The starting design is a nanobody that sits against a helical surface of the transcription elongation factor GreA from the Patescibacteria group.

Target sequence: MNNAEYLSREGLDKIKNELQELTTVGRKNIASRLEYAKSLGDLSENSEYKEALESQRFLEEKIARYQDVVNRAVVVEKPTGTSVQVGSTVKVKKEGDKDMKTYIIVNKEEANIASSKLSYDSPLGKELIGKKKGDKIKIETPSGDVSYSVEDLS

Starting nanobody: QVQLVESGGGSVQAGGSLRLSCAASGNTARLDAVGWFRQAPGKEREGVAALKLFTLSTYYADSVKGRFTVSLDNAKNTVYLQMNSLKPEDTALYYCAAEGPDGFFGPGDPSGYDYWGQGTQVTVSA

Backbone model:
Amino acid sequence: MNNAEYLSREGLDKIKNELQELTTVGRKNIASRLEYAKSLGDLSENSEYKEALESQRFLEEKIARYQDVVNRAVVVEKPTGTSVQVGSTVKVKKEGDKDMKTYIIVNKEEANIASSKLSYDSPLGKELIGKKKGDKIKIETPSGDVSYSVEDLS
Amino acid sequence: QVQLVESGGGSVQAGGSLRLSCAASGNTARLDAVGWFRQAPGKEREGVAALKLFTLSTYYADSVKGRFTVSLDNAKNTVYLQMNSLKPEDTALYYCAAEGPDGFFGPGDPSGYDYWGQGTQVTVSA
């Protein structure tokens, strides 16, 4: 089946640990937050109660997403080479930015799970495949060229 | 849209304490984590502490464990960083950052944070 979620062992372990914490501690904490907010009175004017309800919706959405990833997960072994390939975790720096961005290179079907995942089919993903720490890449866009440097690879 | 405003920075002698505040406003219900980062001149921004908002789990850099404590006041939408036993090497610009719904990276990784404050200066003299 081509709907598998390909992850590193580290990535899958992080998601599993987070999922377990969200379904146990997270649900308990949001329930307590709702109960406390109710105790403050007037729910129609209670911003804490409204915000807690929205947070509860977000919590359950995240649990559902993570459960789906875990159900479809296929672990890829950490690459042993010094070049970017599918399954690699790559830290890049966009020219002009102060901060770095870390991506896990995944297939197209799994790139929508989190902003930290990057499809090897995307413009940036295509340029990263095969690159090594210290390499620079350039992405051509309709509004001009964008440059990145590979800062770390694992 | 989330806005983060840090306060509580200042100058203190080594061994002293400061408490930083990070007040969040706007669309805060979907935030997953708040982190504290610092950047000394000429150095890269590094993670100091973080708080997962659903679980209240905390993370600390090894260099600050036992000295710094992160906490949350939901009623004020404010995260605090209590800094005790300060050292000159703690001198830096301290940033508050927040992770949105799609966060994947660990609490100390700045690339996983979507929203950033302007920073507050902490200066620790010998």

Residues are numbered sequentially along each chain, not by an antibody scheme. In CDR2, the binder's Phe54 rests among the target's Leu22, Ser55, Phe58 and Leu59. Nearby, binder residues Arg30, Asp32 and Lys52 form salt bridges with the target's Glu61, Lys62 and Glu18, respectively. All structures and binding effects here are computed, and none has been tested experimentally.

## Step 1: F104T and S111P

Predicted binding, given F104T and S111P in CDR3, stays level. The binder shifts, and Thr104 only grazes the target's Lys108, whereas Phe104 lay against its Ile15. Pro111 brushes the target's Ala111, Ile113 and Lys117, where serine had no lasting contact. The Ile15 contact appears dispensable, and the parent sequence is kept.

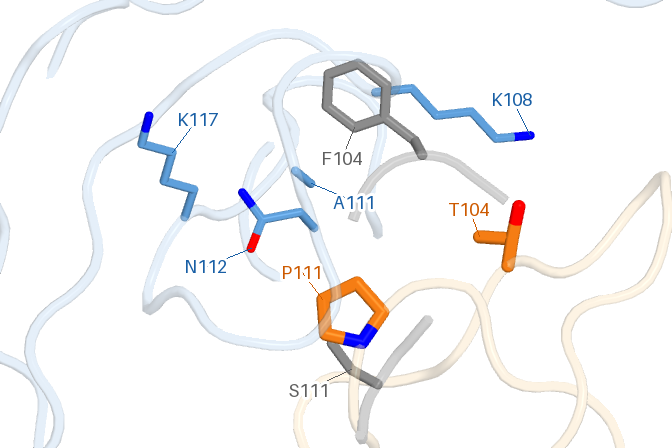
F104T and S111P near target Lys108, Ala111, Asn112 and Lys117, with the old binder overlaid on the new pose (old side chains gray, new orange, target residues blue). Dashes in these pictures mark polar contacts in a single prediction; the text goes by what most predictions agree on, which may be fewer bonds.

## Step 2: G106S

Consider G106S in CDR3, which is predicted to improve binding. Neither glycine nor serine holds a contact here, but the pose moves: the binder's Lys52 gains a salt bridge to the target's Glu21, while its Asp32 leaves the target's Phe58. Serine may act indirectly by restricting the loop's flexibility. G106S joins the parent sequence.

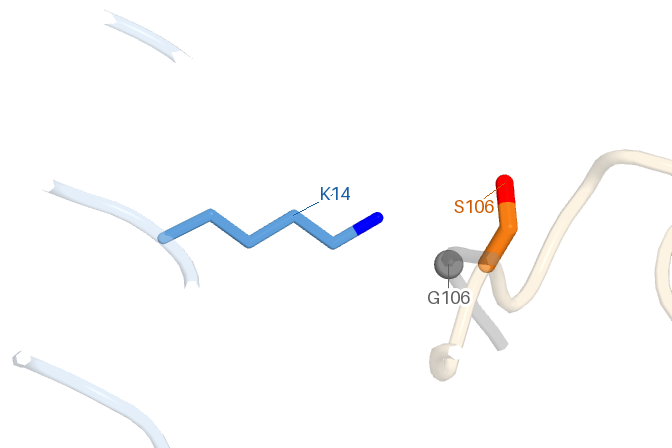
G106S, shown with target Lys14.

## Step 3: F54K and D102Y

The pair F54K and D102Y is strongly unfavorable for predicted binding. No reliable pose emerges, so the new contacts are unknown. In the parent, binder Asp102 merely skims the target's Arg65, while Phe54 covers a largely nonpolar patch. Putting a charge on that patch is the likelier cause, though the substitutions are not separated here. Both are discarded.

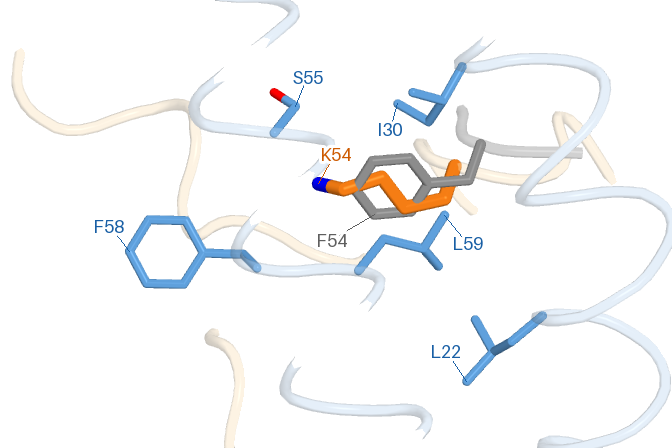
F54K among target Leu22, Ile30, Ser55, Phe58 and Leu59.

## Step 4: F54D

The F54D variant is expected to be a far weaker binder than the parent sequence. This substitution alone leaves the model without a dependable pose. Aspartate is short and costly to strip of water, so it probably cannot replace a ring lying against the target's Leu22, Phe58 and Leu59. Phe54 stays.

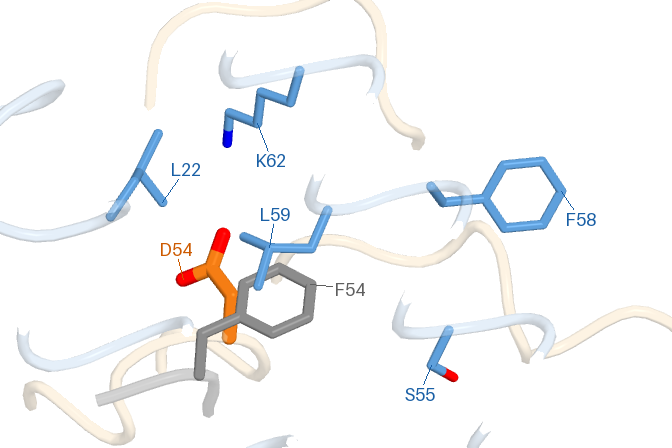
F54D with target Leu22, Ser55, Phe58, Leu59 and Lys62.

## Step 5: T55I and F105V

With T55I and F105V, computed binding holds steady. Binder Ile55 keeps threonine's packing against the target's Glu21 and Val25 and adds Leu22, but lacks the backbone hydrogen bond to Asn29. Val105 loses the one Phe105 made to the target's Lys14, and binder Lys52 releases Glu21. Extra nonpolar contact may offset these polar losses. The parent is unchanged.

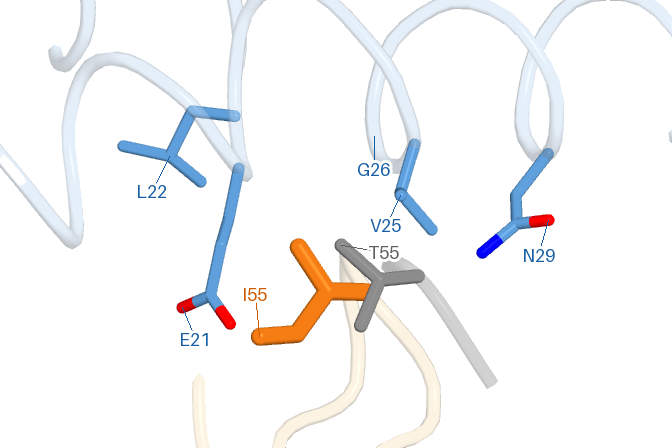
T55I beside target Glu21, Leu22, Val25, Gly26 and Asn29.

## Step 6: R30M and S106K

Consider R30M with S106K, which tends to leave modeled binding alone. Binder Met30 still lies against the target's Phe58 but cannot form arginine's salt bridge to Glu61. Lys106, like serine, finds no stable partner. In this pose, packing at position 30 may count for more than charge. Neither substitution is adopted.

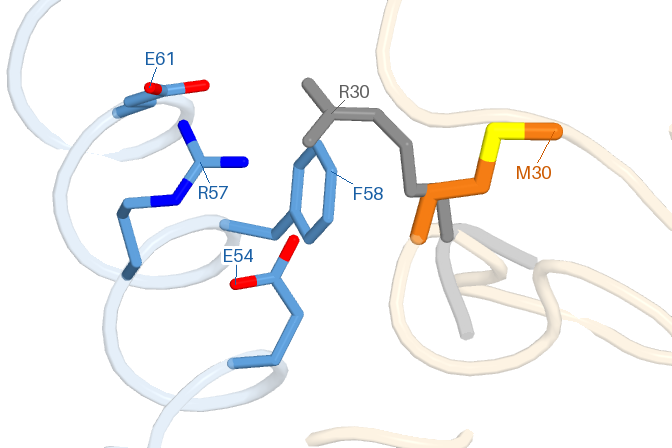
R30M near target Glu54, Arg57, Phe58 and Glu61.

## Step 7: K52S

K52S is unfavorable for predicted binding. Lysine bridges the target's Glu18 and Glu21, whereas the short, neutral serine reaches neither, and binder Thr55 also loses its bond to the target's Asn29. New CDR3 contacts with the target's Tyr66 and Val69 evidently do not compensate. This acidic patch seems to call for a long, positive side chain, and Lys52 is retained.

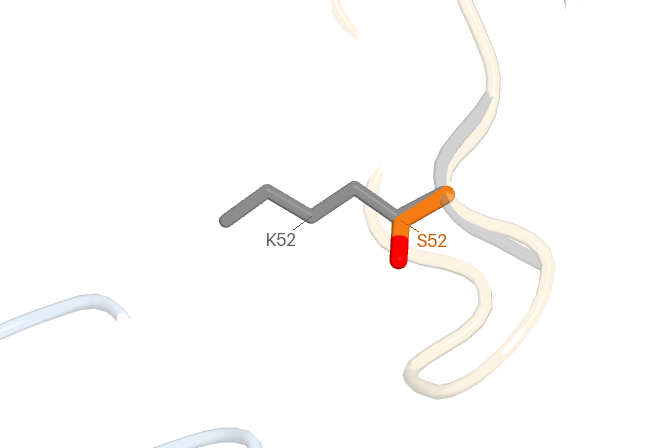
K52S, with the old binder overlaid on the new pose and no target residue close enough to draw.

## Step 8: S57M and F104Y

The variant carrying S57M and F104Y is predicted to bind much like the parent sequence. Binder Met57 settles against the target's Glu21, which serine only brushed, and the ring at 104 moves from the target's Ile15 to Glu109. Laying bulky groups against glutamates may bury little nonpolar surface. The parent stands.

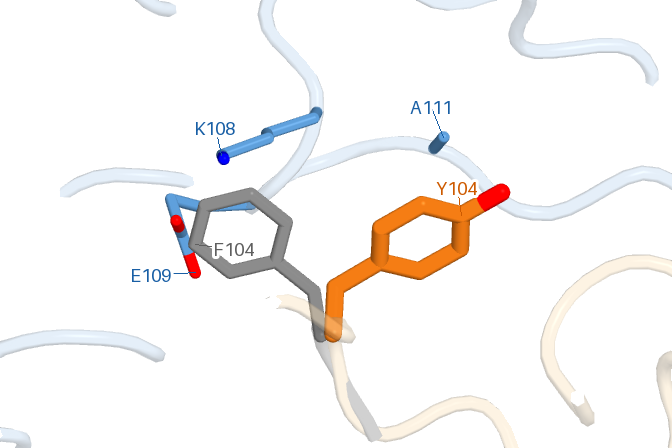
F104Y near target Lys108, Glu109 and Ala111, with the old binder overlaid on the new pose.

## Step 9: D102W and F104W

Modeled binding, given D102W and F104W, is about the same. Binder Trp102 turns a glancing contact with the target's Arg65 into packing. Trp104 keeps the target's Ile15, adds Leu7, Tyr66 and Glu110, and hydrogen bonds to Tyr66. However, binder Lys52, Thr55 and Pro101 lose their holds on the target's Glu21, Val25 and Arg65, respectively. The large rings seem to trade contacts, and neither is kept.

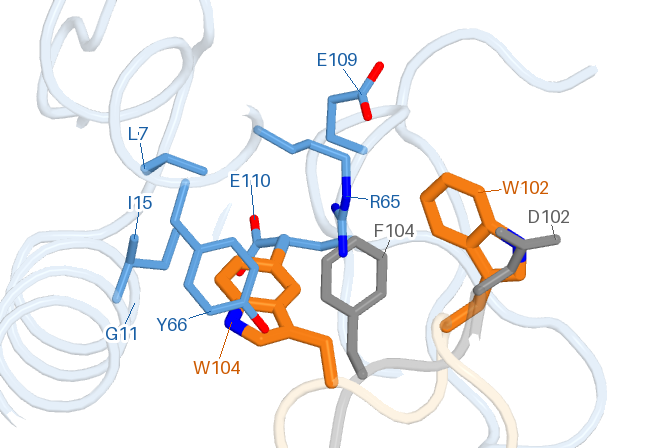
D102W and F104W among target Leu7, Ile15, Arg65, Tyr66, Glu109 and Glu110, with the old binder overlaid on the new pose.

## Step 10: R30H and F54S

Consider R30H with F54S, which is predicted to worsen binding sharply. The model cannot place this binder with confidence. Both replaced residues lay against the target's Phe58, and a small, polar serine would leave the neighboring leucines uncovered. That fits the F54D result, although histidine may contribute. The pair is dropped.

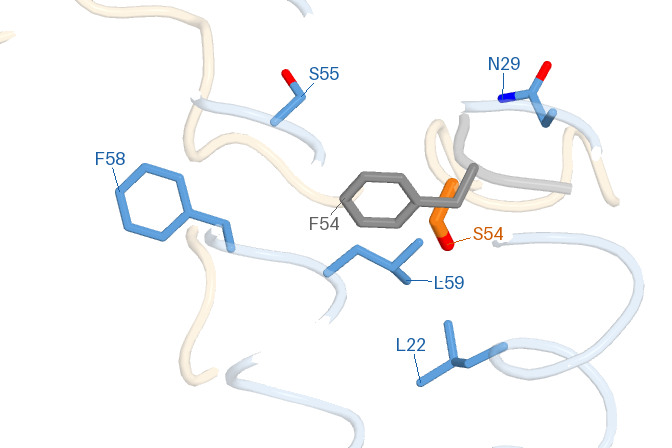
F54S with target Leu22, Asn29, Ser55, Phe58 and Leu59.

## Step 11: D32E

D32E is neutral for predicted binding. Glutamate, like aspartate, rests against the target's Lys62 and forms a salt bridge with it. The flexible lysine can presumably accommodate either length of acid. Asp32 remains in the parent sequence.

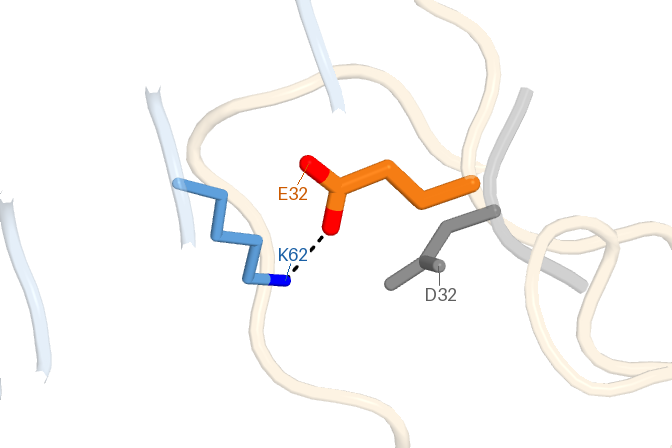
D32E beside target Lys62.

## Step 12: F54Q

The F54Q variant is computed to bind more weakly than the parent sequence. Glutamine preserves contact with the target's Leu22, Phe58 and Leu59 and the backbone hydrogen bond to Asn29. It loses the target's Ser55, and binder Thr55 slips off Val25. A long, uncharged side chain appears able to hold the pose without matching the ring's broad nonpolar face. Phe54 is kept.

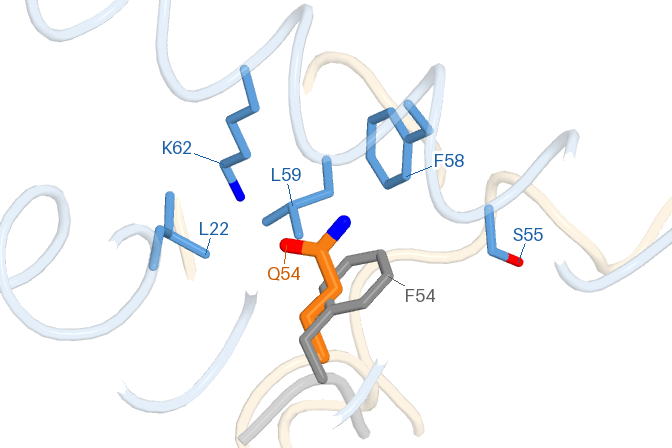
F54Q among target Leu22, Ser55, Phe58, Leu59 and Lys62.

## Step 13: A33V and V34M

Predicted binding, given A33V and V34M in CDR1, rises. Neither original residue has a lasting target contact; Val33 now just reaches the target's Lys62, and Met34 still has none. As the pose shifts, binder Lys52 packs against the target's Glu18, Ser57 hydrogen bonds to Glu21, and Asp102 gains a backbone hydrogen bond to Arg65, though Thr55 loses its bond to Asn29. Added bulk may reposition the loops, but neither substitution can be credited alone. Both enter the parent sequence.

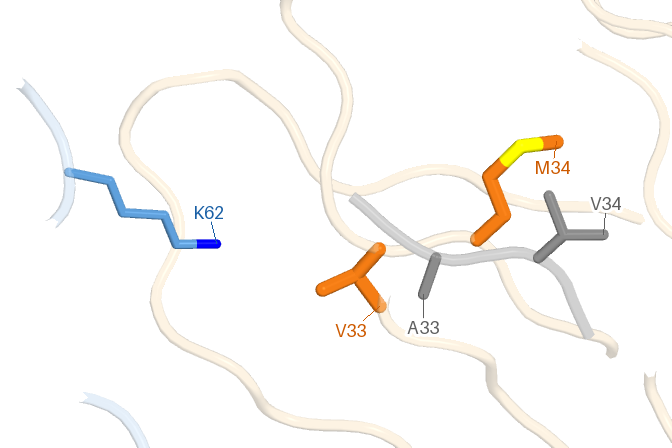
A33V and V34M, shown with target Lys62.

## Step 14: D102G

Consider D102G, which tends to worsen modeled binding. Binder Gly102 loses the backbone hydrogen bond to the target's Arg65 and only skims that residue and Glu109. The pose moves, breaking the salt bridges from binder Arg30 to the target's Glu54 and Glu61 and the bond from Ser57 to Glu21. Glycine may leave CDR3 too mobile to hold this arrangement. Asp102 stays.

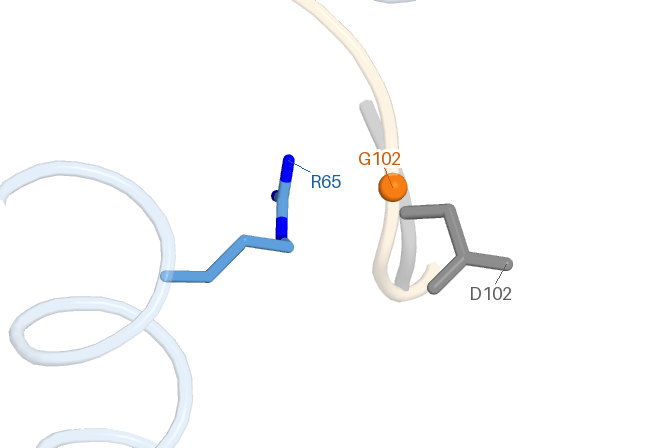
D102G near target Arg65.

## Step 15: A29S

A29S is unfavorable for computed binding. Serine still meets the target's Glu54, but the backbone hydrogen bond to its Ser55 disappears. With the binder displaced, its Lys52 and Phe104 stop packing against the target's Glu18 and Val69, and Gly103 loses a backbone bond to Arg65. The added hydroxyl may fit poorly so close to the helix. Ala29 is retained.

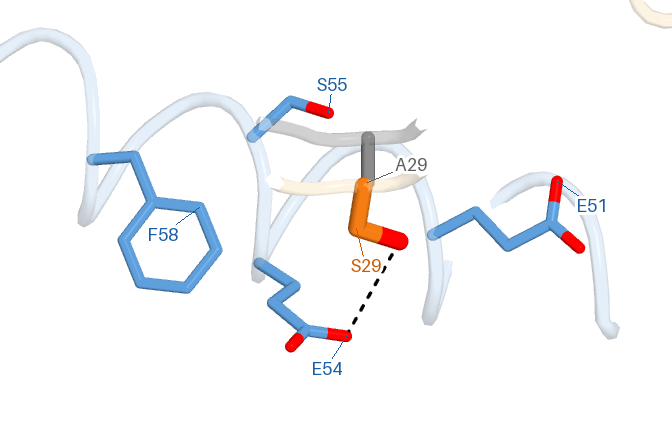
A29S beside target Glu51, Glu54, Ser55 and Phe58.

## Step 16: R30L and D102W

The variant with R30L and D102W is expected to bind far more weakly than the parent sequence. Binder Leu30 keeps the target's Phe58 but forfeits the salt bridges to Glu54 and Glu61, while Trp102 makes only glancing contacts. In the shifted pose, CDR3 loses backbone bonds to the target's Arg65 and Tyr66, although binder Thr55 recovers Asn29. R30M and D102W were each tolerated in earlier pairs, so the cost may depend on this combination or on the newer pose. Both are rejected.

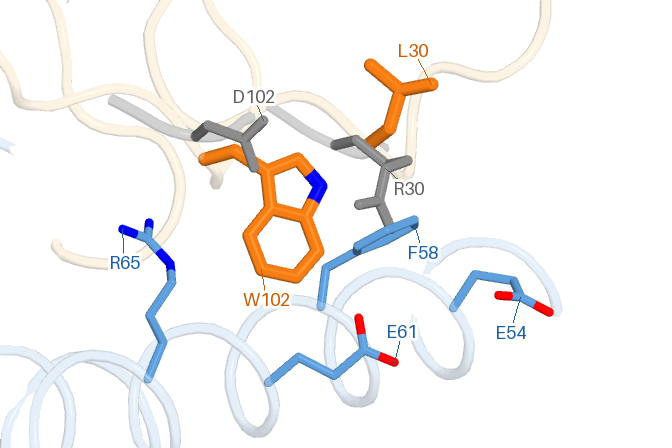
R30L and D102W with target Glu54, Phe58, Glu61 and Arg65.

## Step 17: K52R and S57N

Predicted binding, given K52R and S57N, drops. Binder Arg52 keeps the salt bridge to the target's Glu18 and reaches Leu22 and Tyr66, but loses Glu21 and approaches the like-charged Lys62. Asn57 loses serine's hydrogen bond to Glu21. Repulsion and the loss of both Glu21 links may outweigh the contacts gained in the shifted pose, though the substitutions' shares are unknown. The parent is kept.

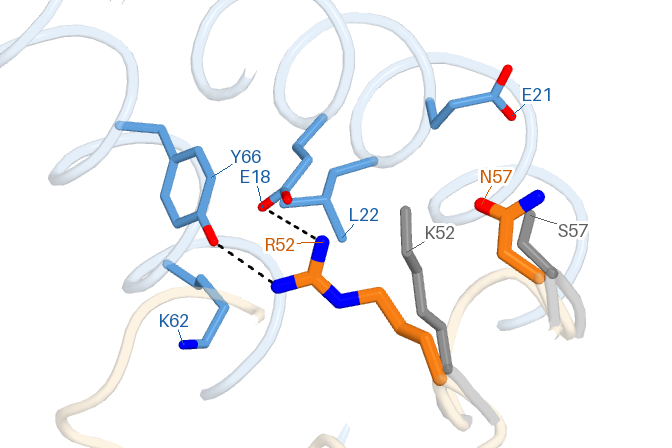
K52R and S57N near target Glu18, Glu21, Leu22, Lys62 and Tyr66.

## The resulting design

The best design carries A33V, V34M and G106S. It is predicted to bind far better than the start, with moderate confidence in the modeled interface.

Final nanobody: QVQLVESGGGSVQAGGSLRLSCAASGNTARLDVMGWFRQAPGKEREGVAALKLFTLSTYYADSVKGRFTVSLDNAKNTVYLQMNSLKPEDTALYYCAAEGPDGFFSPGDPSGYDYWGQGTQVTVSA

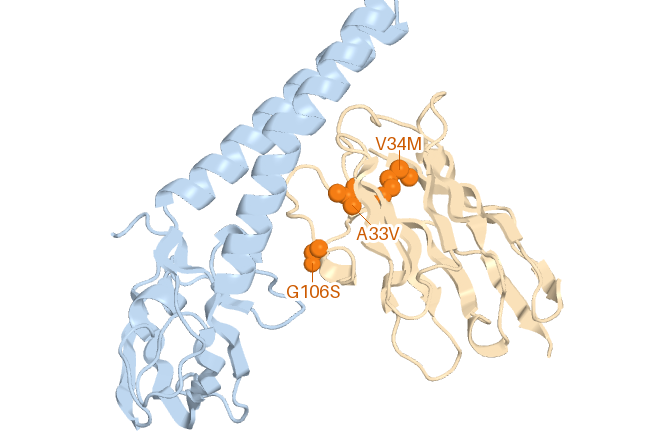
The final complex, with the target pale blue, the binder pale orange and the side chains that differ from the start as orange spheres.

The predictions favor, above all, phenylalanine at binder position 54, covering the target's Leu22, Phe58 and Leu59. Around it they favor complementary charges: Lys52 for the target's Glu18 and Glu21, an acid at 32 for its Lys62, and, less certainly, Arg30 for its Glu54 and Glu61. Small Ala29 suits the approach to the target's Ser55, and Asp102 belongs to a CDR3 stretch held by backbone hydrogen bonds to the target's Arg65 and Tyr66. The retained substitutions hardly touch the target and probably help by positioning these contacts.

The predictions argue against polar or charged residues at binder position 54, serine at 29 or 52, and glycine at 102. Larger side chains at 57 and 104 bring no expected gain in the combinations tried.